# Design review: a minibinder for bacterial ribosomal protein bL17

The target was the bacterial large ribosomal subunit protein bL17.

Target sequence: MARRQLGRTATHRKALIHNQVTDLLRHDRIVTTEAKAKEMRPVAERVITLGKRGDGLARRRAGAVLTDRDVLRRLFAEVAPRFRDRPGGYTRIVKLGPRLGDGARMAQIELVEGPAGEAIIEPAEAGDDASGGNADAAAKEDA

Starting binder sequence: GFDELVKRIKEELKEYSPDYPITYEEAKEIVEIVLELMPGISFEELLIAAKAVNNVRVDDYEAAKNQ

Predicted starting complex, target first:
Amino acid sequence: MARRQLGRTATHRKALIHNQVTDLLRHDRIVTTEAKAKEMRPVAERVITLGKRGDGLARRRAGAVLTDRDVLRRLFAEVAPRFRDRPGGYTRIVKLGPRLGDGARMAQIELVEGPAGEAIIEPAEAGDDASGGNADAAAKEDA
Amino acid sequence: GFDELVKRIKEELKEYSPDYPITYEEAKEIVEIVLELMPGISFEELLIAAKAVNNVRVDDYEAAKNQ
Repeated sequence: MARRQLGRTATHRKALIHNQVTDLLRHDRIVTTEAKAKEMRPVAERVITLGKRGDGLARRRAGAVLTDRDVLRRLFAEVAPRFRDRPGGYTRIVKLGPRLGDGARMAQIELVEGPAGEAIIEPAEAGDDASGGNADAAAKEDA
Repeated sequence: GFDELVKRIKEELKEYSPDYPITYEEAKEIVEIVLELMPGISFEELLIAAKAVNNVRVDDYEAAKNQ
């Protein structure tokens, strides 16, 4: 009984987080609430670590998070290879401030490395340089 | 319980991917993977995730065949 009645709610939230991780790997960046970005970040990074392993169990475990076959294939073929030489820190969160309406704190979560041949914004100081063509936003926002 | 859930998922995956017959042990692994990540999901949600994991099993069969 002391175990939470929130099991179904936590499961639904986990499914939401898995869908957001799928979208992140599909588009290299997404916008969500700051709370959800922080919650999904360890899941996204674990999935990328699974992508770097490449064994059958890693593929099946990643497939449980990434239910879209094309995104799963993209993880192992395109995304994880970008991070082969990086031991961690595959994502960056950029705070965007409160949204109109309910004032929820919003953030962009993005992969720190892009496809081969694309400009890579420096992880810690980078703003949203590649997302809007605006190159002057040196980010101090995610302190 | 759990054994009956695994057998039911196995039957669903057998129909979903009939050219790649699934064993009880393979279905059990899939159910365990999904439930570890998302305990307390409905059967319908479990089946959706299980199909995604099963697609990885099918892809591995295809990869092994080409090596």

Every structure here was predicted, and all binding outcomes were inferred from those models, with nothing measured.

## E36I

With the starting binder as the template, E36I was predicted to weaken binding greatly. Glu36, in the binder's second helix, had formed a salt bridge with target Arg61, whereas the isoleucine design could not be placed reliably on the target. Losing that charge pair was the likely cause.

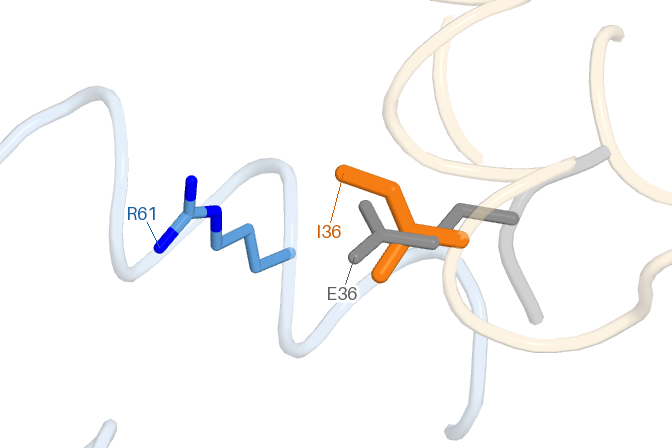
E36I beside target Arg61, with the old side chain in gray, the new one in orange and the target in blue. These views use one predicted model apiece and draw its polar contacts as dashes; the description keeps to bonds found in a majority of the models.

## S42D

The S42D design ranked worse than the template. Ser42 sat in the binder loop between the second and third helices and had no consistent target partner. With aspartate there, the binding mode became uncertain, for reasons the contacts did not reveal.

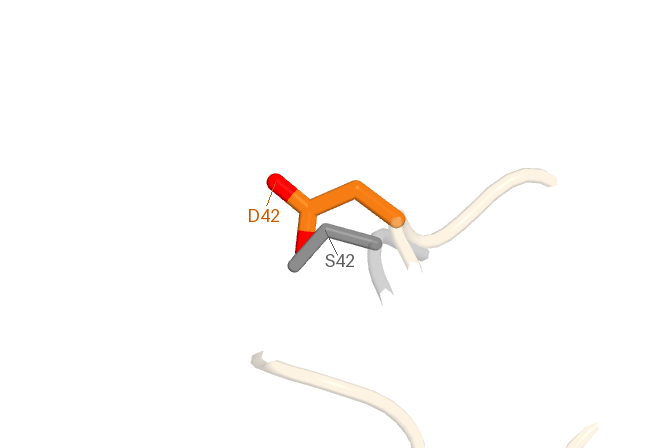
S42D, with no target residue near enough to be drawn.

## V53Y

V53Y made the modelled interface deteriorate sharply. Val53, in the binder's third helix, had rested against target Arg60 and Ala64, and the mutant gave no dependable complex. A tyrosine ring probably needed more room than this site offered.

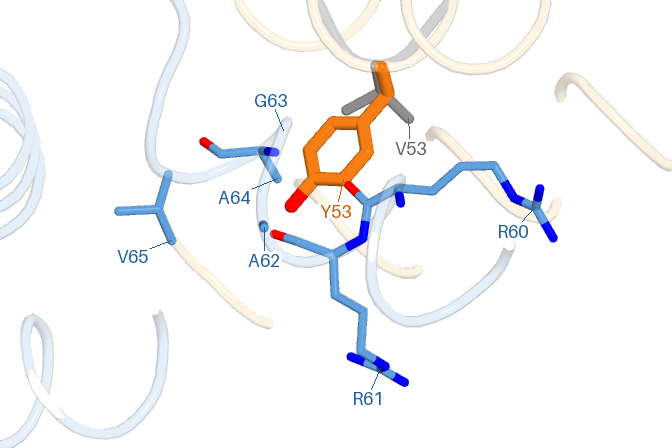
V53Y overlaid on the template's pose, alongside target residues Arg60 through Val65.

## E36W

E36W underperformed the template by a wide margin in silico. Tryptophan could not reproduce the salt bridge from binder Glu36 to target Arg61, and no clear docking emerged. An aliphatic and an aromatic replacement had now fared alike, suggesting that hydrophobic bulk was no substitute for the charge.

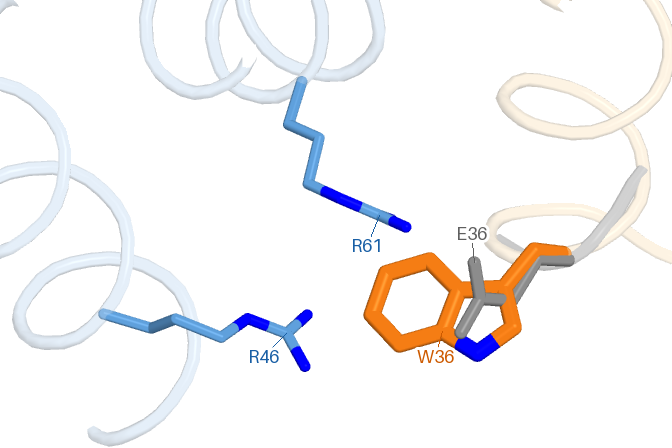
E36W superimposed on the template's pose, near target Arg46 and Arg61.

## M38I

M38I was expected to hurt binding. Met38, in the binder loop, had lain against target His18, while the mutant's position on the target was unresolved. Isoleucine is shorter and branches near the backbone, so it may have lacked the reach for that histidine.

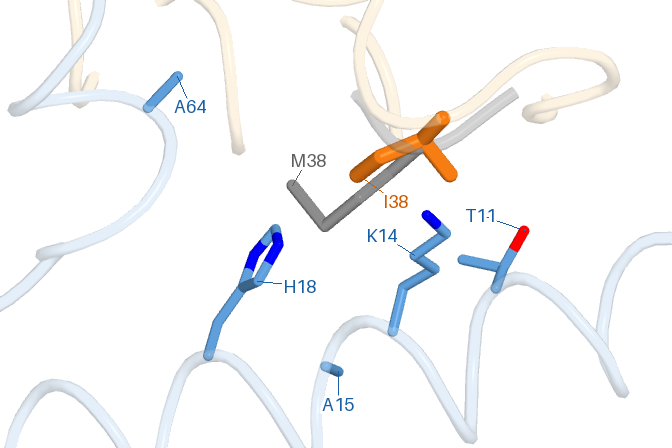
M38I among target Thr11, Lys14, Ala15, His18 and Ala64.

## E29V

The design carrying E29V ranked far worse. Glu29, in the binder's second helix, had both leaned on target Arg60 and paired with its charge. Valine offers neither the length nor the carboxylate, which plausibly explained why no trustworthy bound arrangement was found.

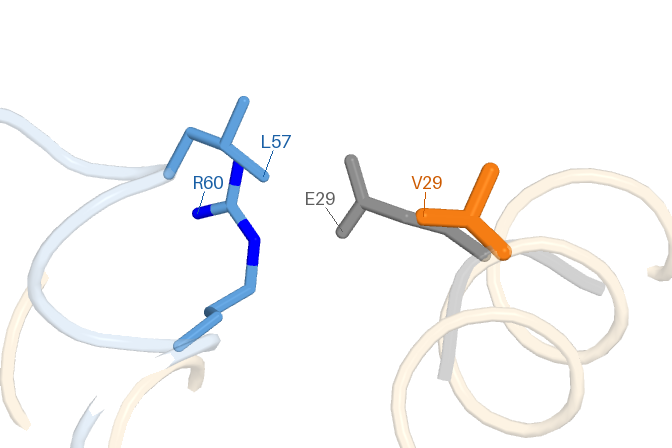
E29V laid onto the template's pose, with target Leu57 and Arg60.

## I41H

Predicted binding weakened with I41H. Ile41 of the binder loop had made a packing contact with target Thr11, but the histidine design was too uncertainly placed to assign contacts. A polar ring may have suited the threonine's methyl group less well than an aliphatic side chain did.

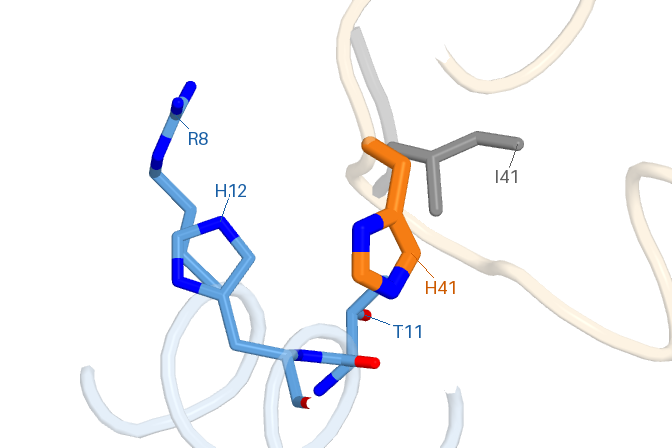
I41H overlaid on the template's pose, near target Arg8, Thr11 and His12.

## V53I

V53I fell far below the template in silico. The mutation added just one carbon where binder Val53 had met target Arg60 and Ala64, yet the complex was no longer well defined. Together with the tyrosine result, this pointed to a tight site with little tolerance for anything larger than valine.

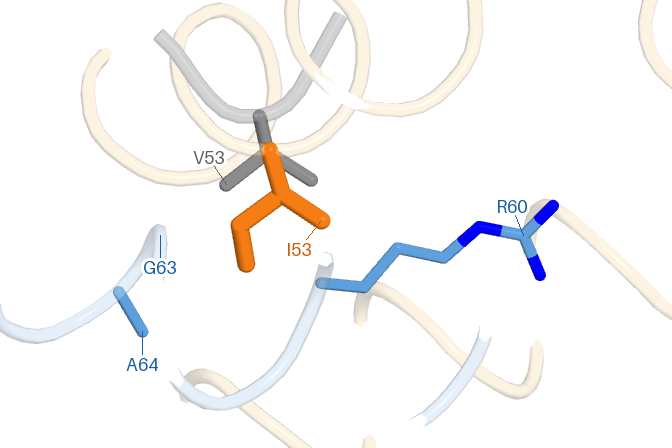
V53I next to target Arg60, Gly63 and Ala64.

## D60Y

A large loss of binding was predicted for D60Y. Asp60, in the binder's third helix, had formed salt bridges with target Arg59 and Arg60. The tyrosine design lacked a convincing docked position, presumably because a neutral ring could not balance those neighboring positive charges.

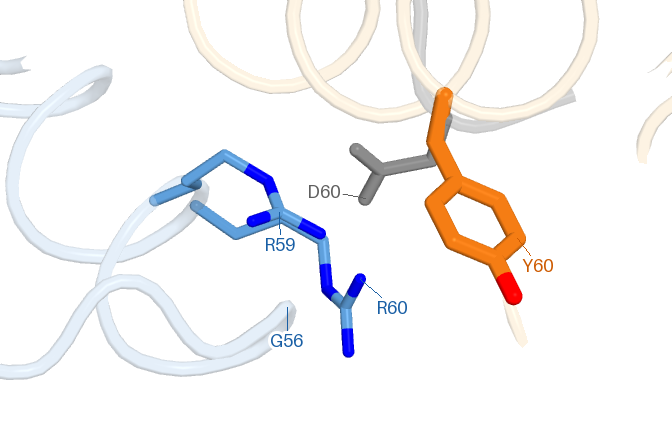
D60Y superimposed on the template's pose, with target Gly56, Arg59 and Arg60.

## D60H

D60H also ranked far worse, leaving the starting binder as the template. No reliable contacts replaced the bridges from binder Asp60 to target Arg59 and Arg60. Histidine can form hydrogen bonds but carries no negative charge, so polarity alone appeared insufficient.

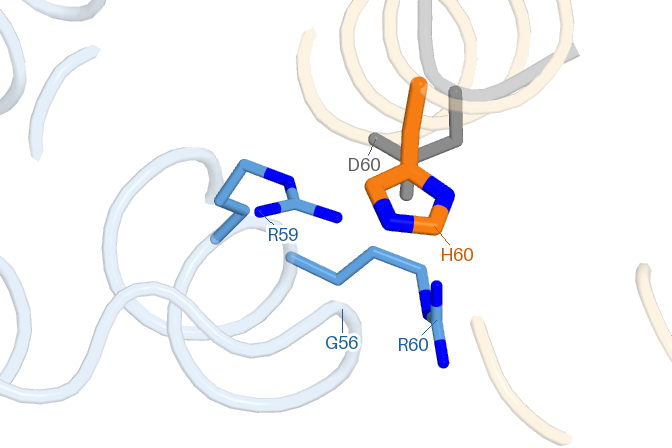
D60H laid onto the template's pose, beside target Gly56, Arg59 and Arg60.

## M38Y

M38Y was predicted to strengthen binding, and this design became the template. Binder Met38 had engaged only target His18. Tyr38 lay against target Thr11, Lys14 and His18 and also hydrogen-bonded to the histidine. The gain probably came from a broad ring that covered more of the target helix while supplying a polar group, neither of which isoleucine could offer.

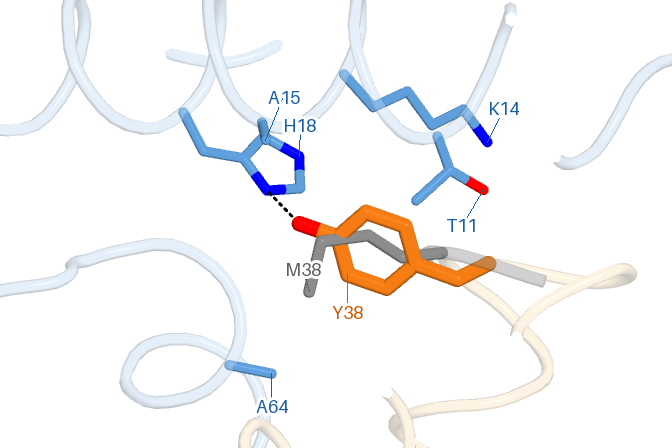
M38Y among target Thr11, Lys14, Ala15, His18 and Ala64.

## D60W

On the Tyr38 template, D60W was expected to hurt binding severely. Binder Asp60 had nestled against target Arg59 while bridging to both Arg59 and Arg60, and with tryptophan the binding geometry was left in doubt. The similar results for three different rings implicated the missing carboxylate, although their added bulk could also have contributed.

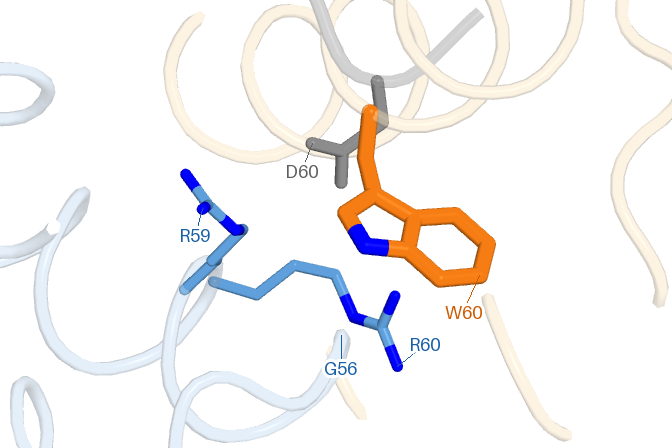
D60W facing target Gly56, Arg59 and Arg60.

## A49I

The modelled interface improved with A49I, which joined M38Y in the template. Ala49, in the binder's third helix, had made no lasting contact with the target, whereas Ile49 reached target Ala64. The larger hydrophobic side chain seemed to fill spare room beside that alanine, room that binder position 53, one helical turn away, apparently lacked.

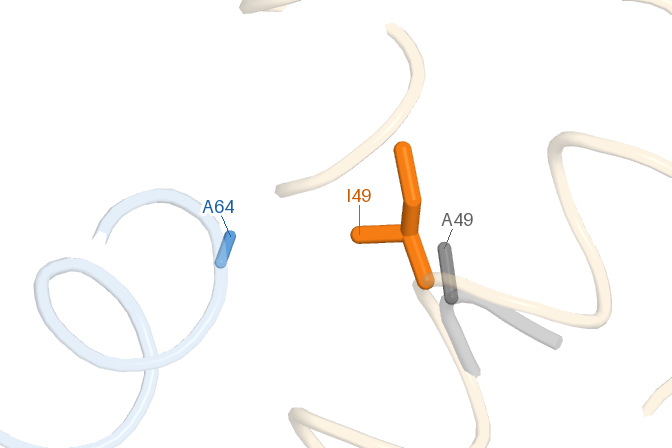
A49I beside target Ala64.

## G40D

G40D outperformed the template in silico and was carried forward. This binder loop position only grazed target Thr11, both as glycine and as aspartate, so direct contacts did not account for the gain. A less flexible loop or general attraction to the arginine-rich target were possible reasons.

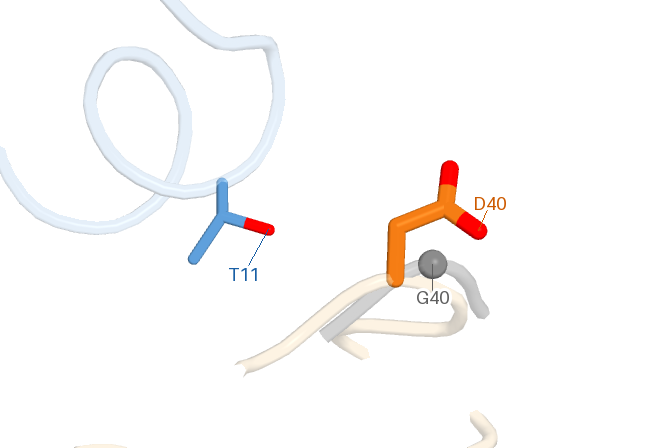
G40D near target Thr11.

## I49E

I49E ranked far worse than the template, which now held Tyr38, Asp40 and Ile49. Where binder Ile49 had sat against target Ala64, glutamate hardly reached it. Elsewhere, binder Tyr38 lost its contact with target Ala15, binder Ala52 parted from target Thr67, and a hydrogen bond that the template made between binder Glu45 and target His12 disappeared. A charge at this nonpolar spot likely unsettled the surrounding interface, even on so basic a target.

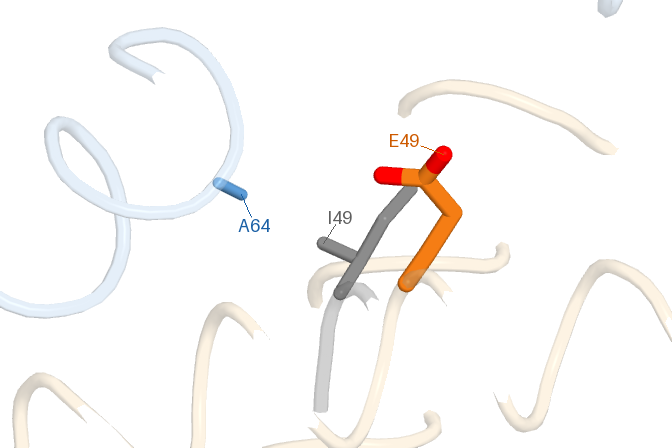
I49E beside target Ala64.

## Y38M

The reversion Y38M was predicted to weaken binding substantially, so tyrosine stayed. Binder Tyr38 had spanned target Thr11, Lys14, Ala15 and His18, with a hydrogen bond to His18. Restoring methionine left no credible placement, which suggested that binder Asp40 and Ile49 could not compensate for the missing ring.

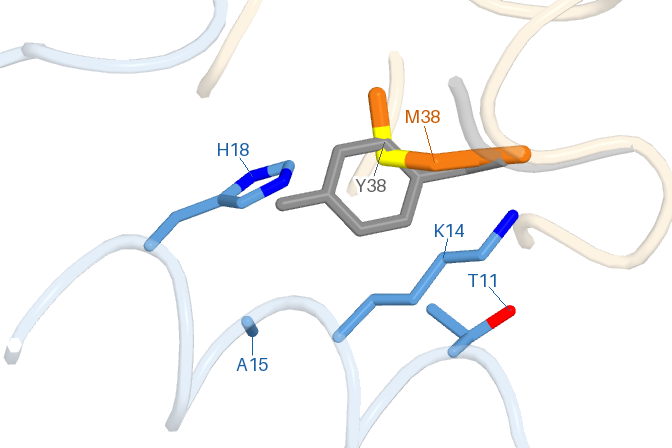
Y38M overlaid on the template's pose, with target Thr11, Lys14, Ala15 and His18.

## K7E

K7E left the ranking essentially unchanged and was not adopted. Neither lysine nor glutamate at this position in the binder's first helix engaged the target consistently. The salt bridge between binder Asp60 and target Arg60 dropped out of the model, hinting that this one pairing could lapse while the aspartate itself remained.

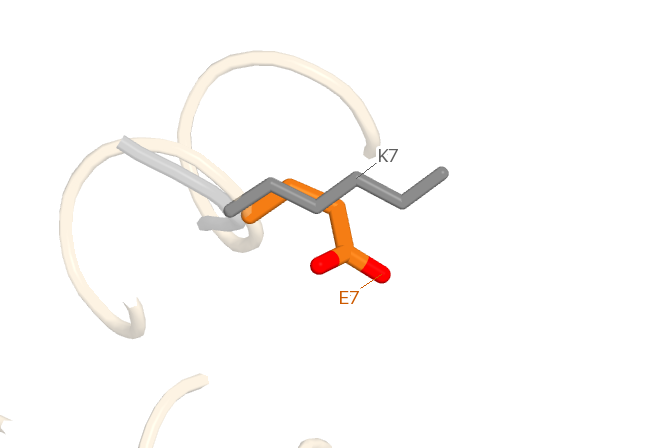
K7E, with no target residue within drawing range.

## E45D

E45D performed on a par with the template in silico, and glutamate was retained. Glu45, in the binder's third helix, had hydrogen-bonded to target His12, while the shorter aspartate found no regular partner. That bond therefore seemed to contribute little, at least with the negative charge preserved.

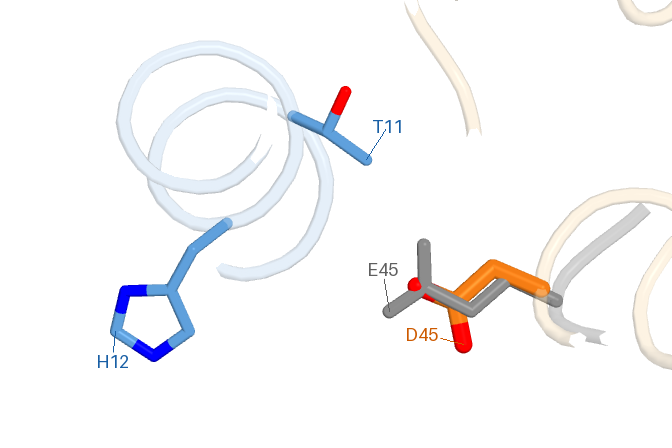
E45D near target Thr11 and His12.

## N55Y

With N55Y, the modelled interface deteriorated greatly, and the template was kept. Asn55, in the binder's third helix, had lain alongside target Arg69, but the mutant could not be docked with any certainty. Although tyrosine often stacks well with arginine, the ring may have been too large here.

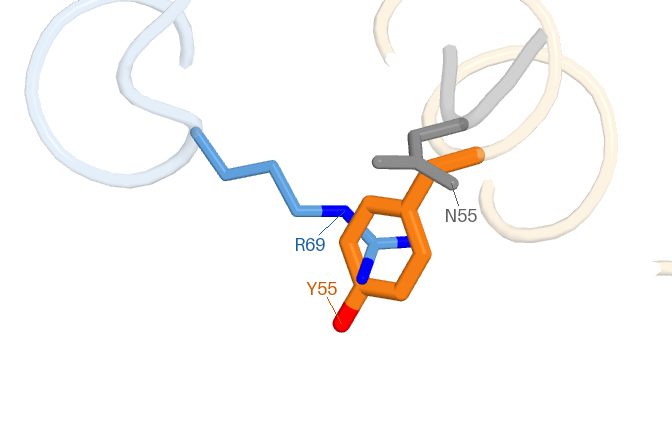
N55Y superimposed on the template's pose, beside target Arg69.

## The combination of M38Y, G40D and A49I

The best design overall carried M38Y, G40D and A49I. It ranked far better than the starting binder, and its interface was predicted with confidence.

Final binder sequence: GFDELVKRIKEELKEYSPDYPITYEEAKEIVEIVLELYPDISFEELLIIAKAVNNVRVDDYEAAKNQ

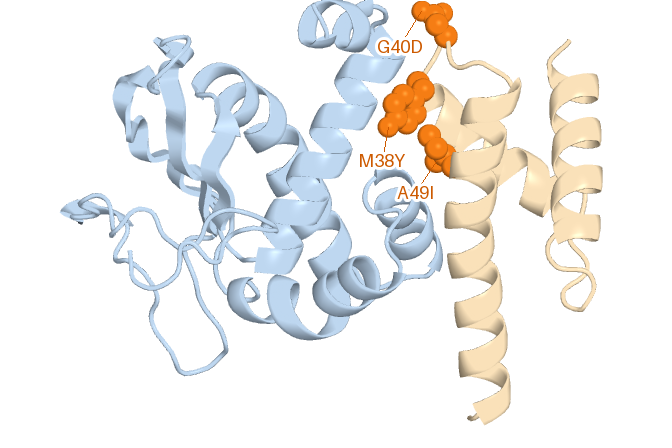
The whole final complex, with the target in pale blue, the binder in pale orange and the side chains changed by M38Y, G40D and A49I as orange spheres.

## What bL17 wanted from a binder

The predictions favored acidic side chains facing the target's arginines. In the final model, binder Glu29 paired with target Arg60, binder Glu36 with target Arg61, and binder Asp60 with target Arg59 and Arg60. Every replacement tried at these positions removed the charge and ranked far worse. Binder Asp59 bridged to target Arg69 and Arg73, though it was never varied.

Around target Ala64, the models preferred nonpolar residues of closely matched size: isoleucine at binder position 49 and valine at 53. Binder Ile33, Leu37, Ala52 and Val56 added packing nearby, but their tolerance for change went untested. In the binder loop, the favored residues were tyrosine at 38, covering target His18 and its neighbors, isoleucine at 41 against target Thr11, and aspartate at 40, whose benefit remained unexplained. Binder positions 7 and 45 each tolerated the one mutation tried.

The predictions argued against removing the bridging acids, enlarging Val53, or putting a charge at 49 or a bulky ring at 55. In the binder loop, they disfavored methionine or isoleucine at 38, histidine at 41 and aspartate at 42.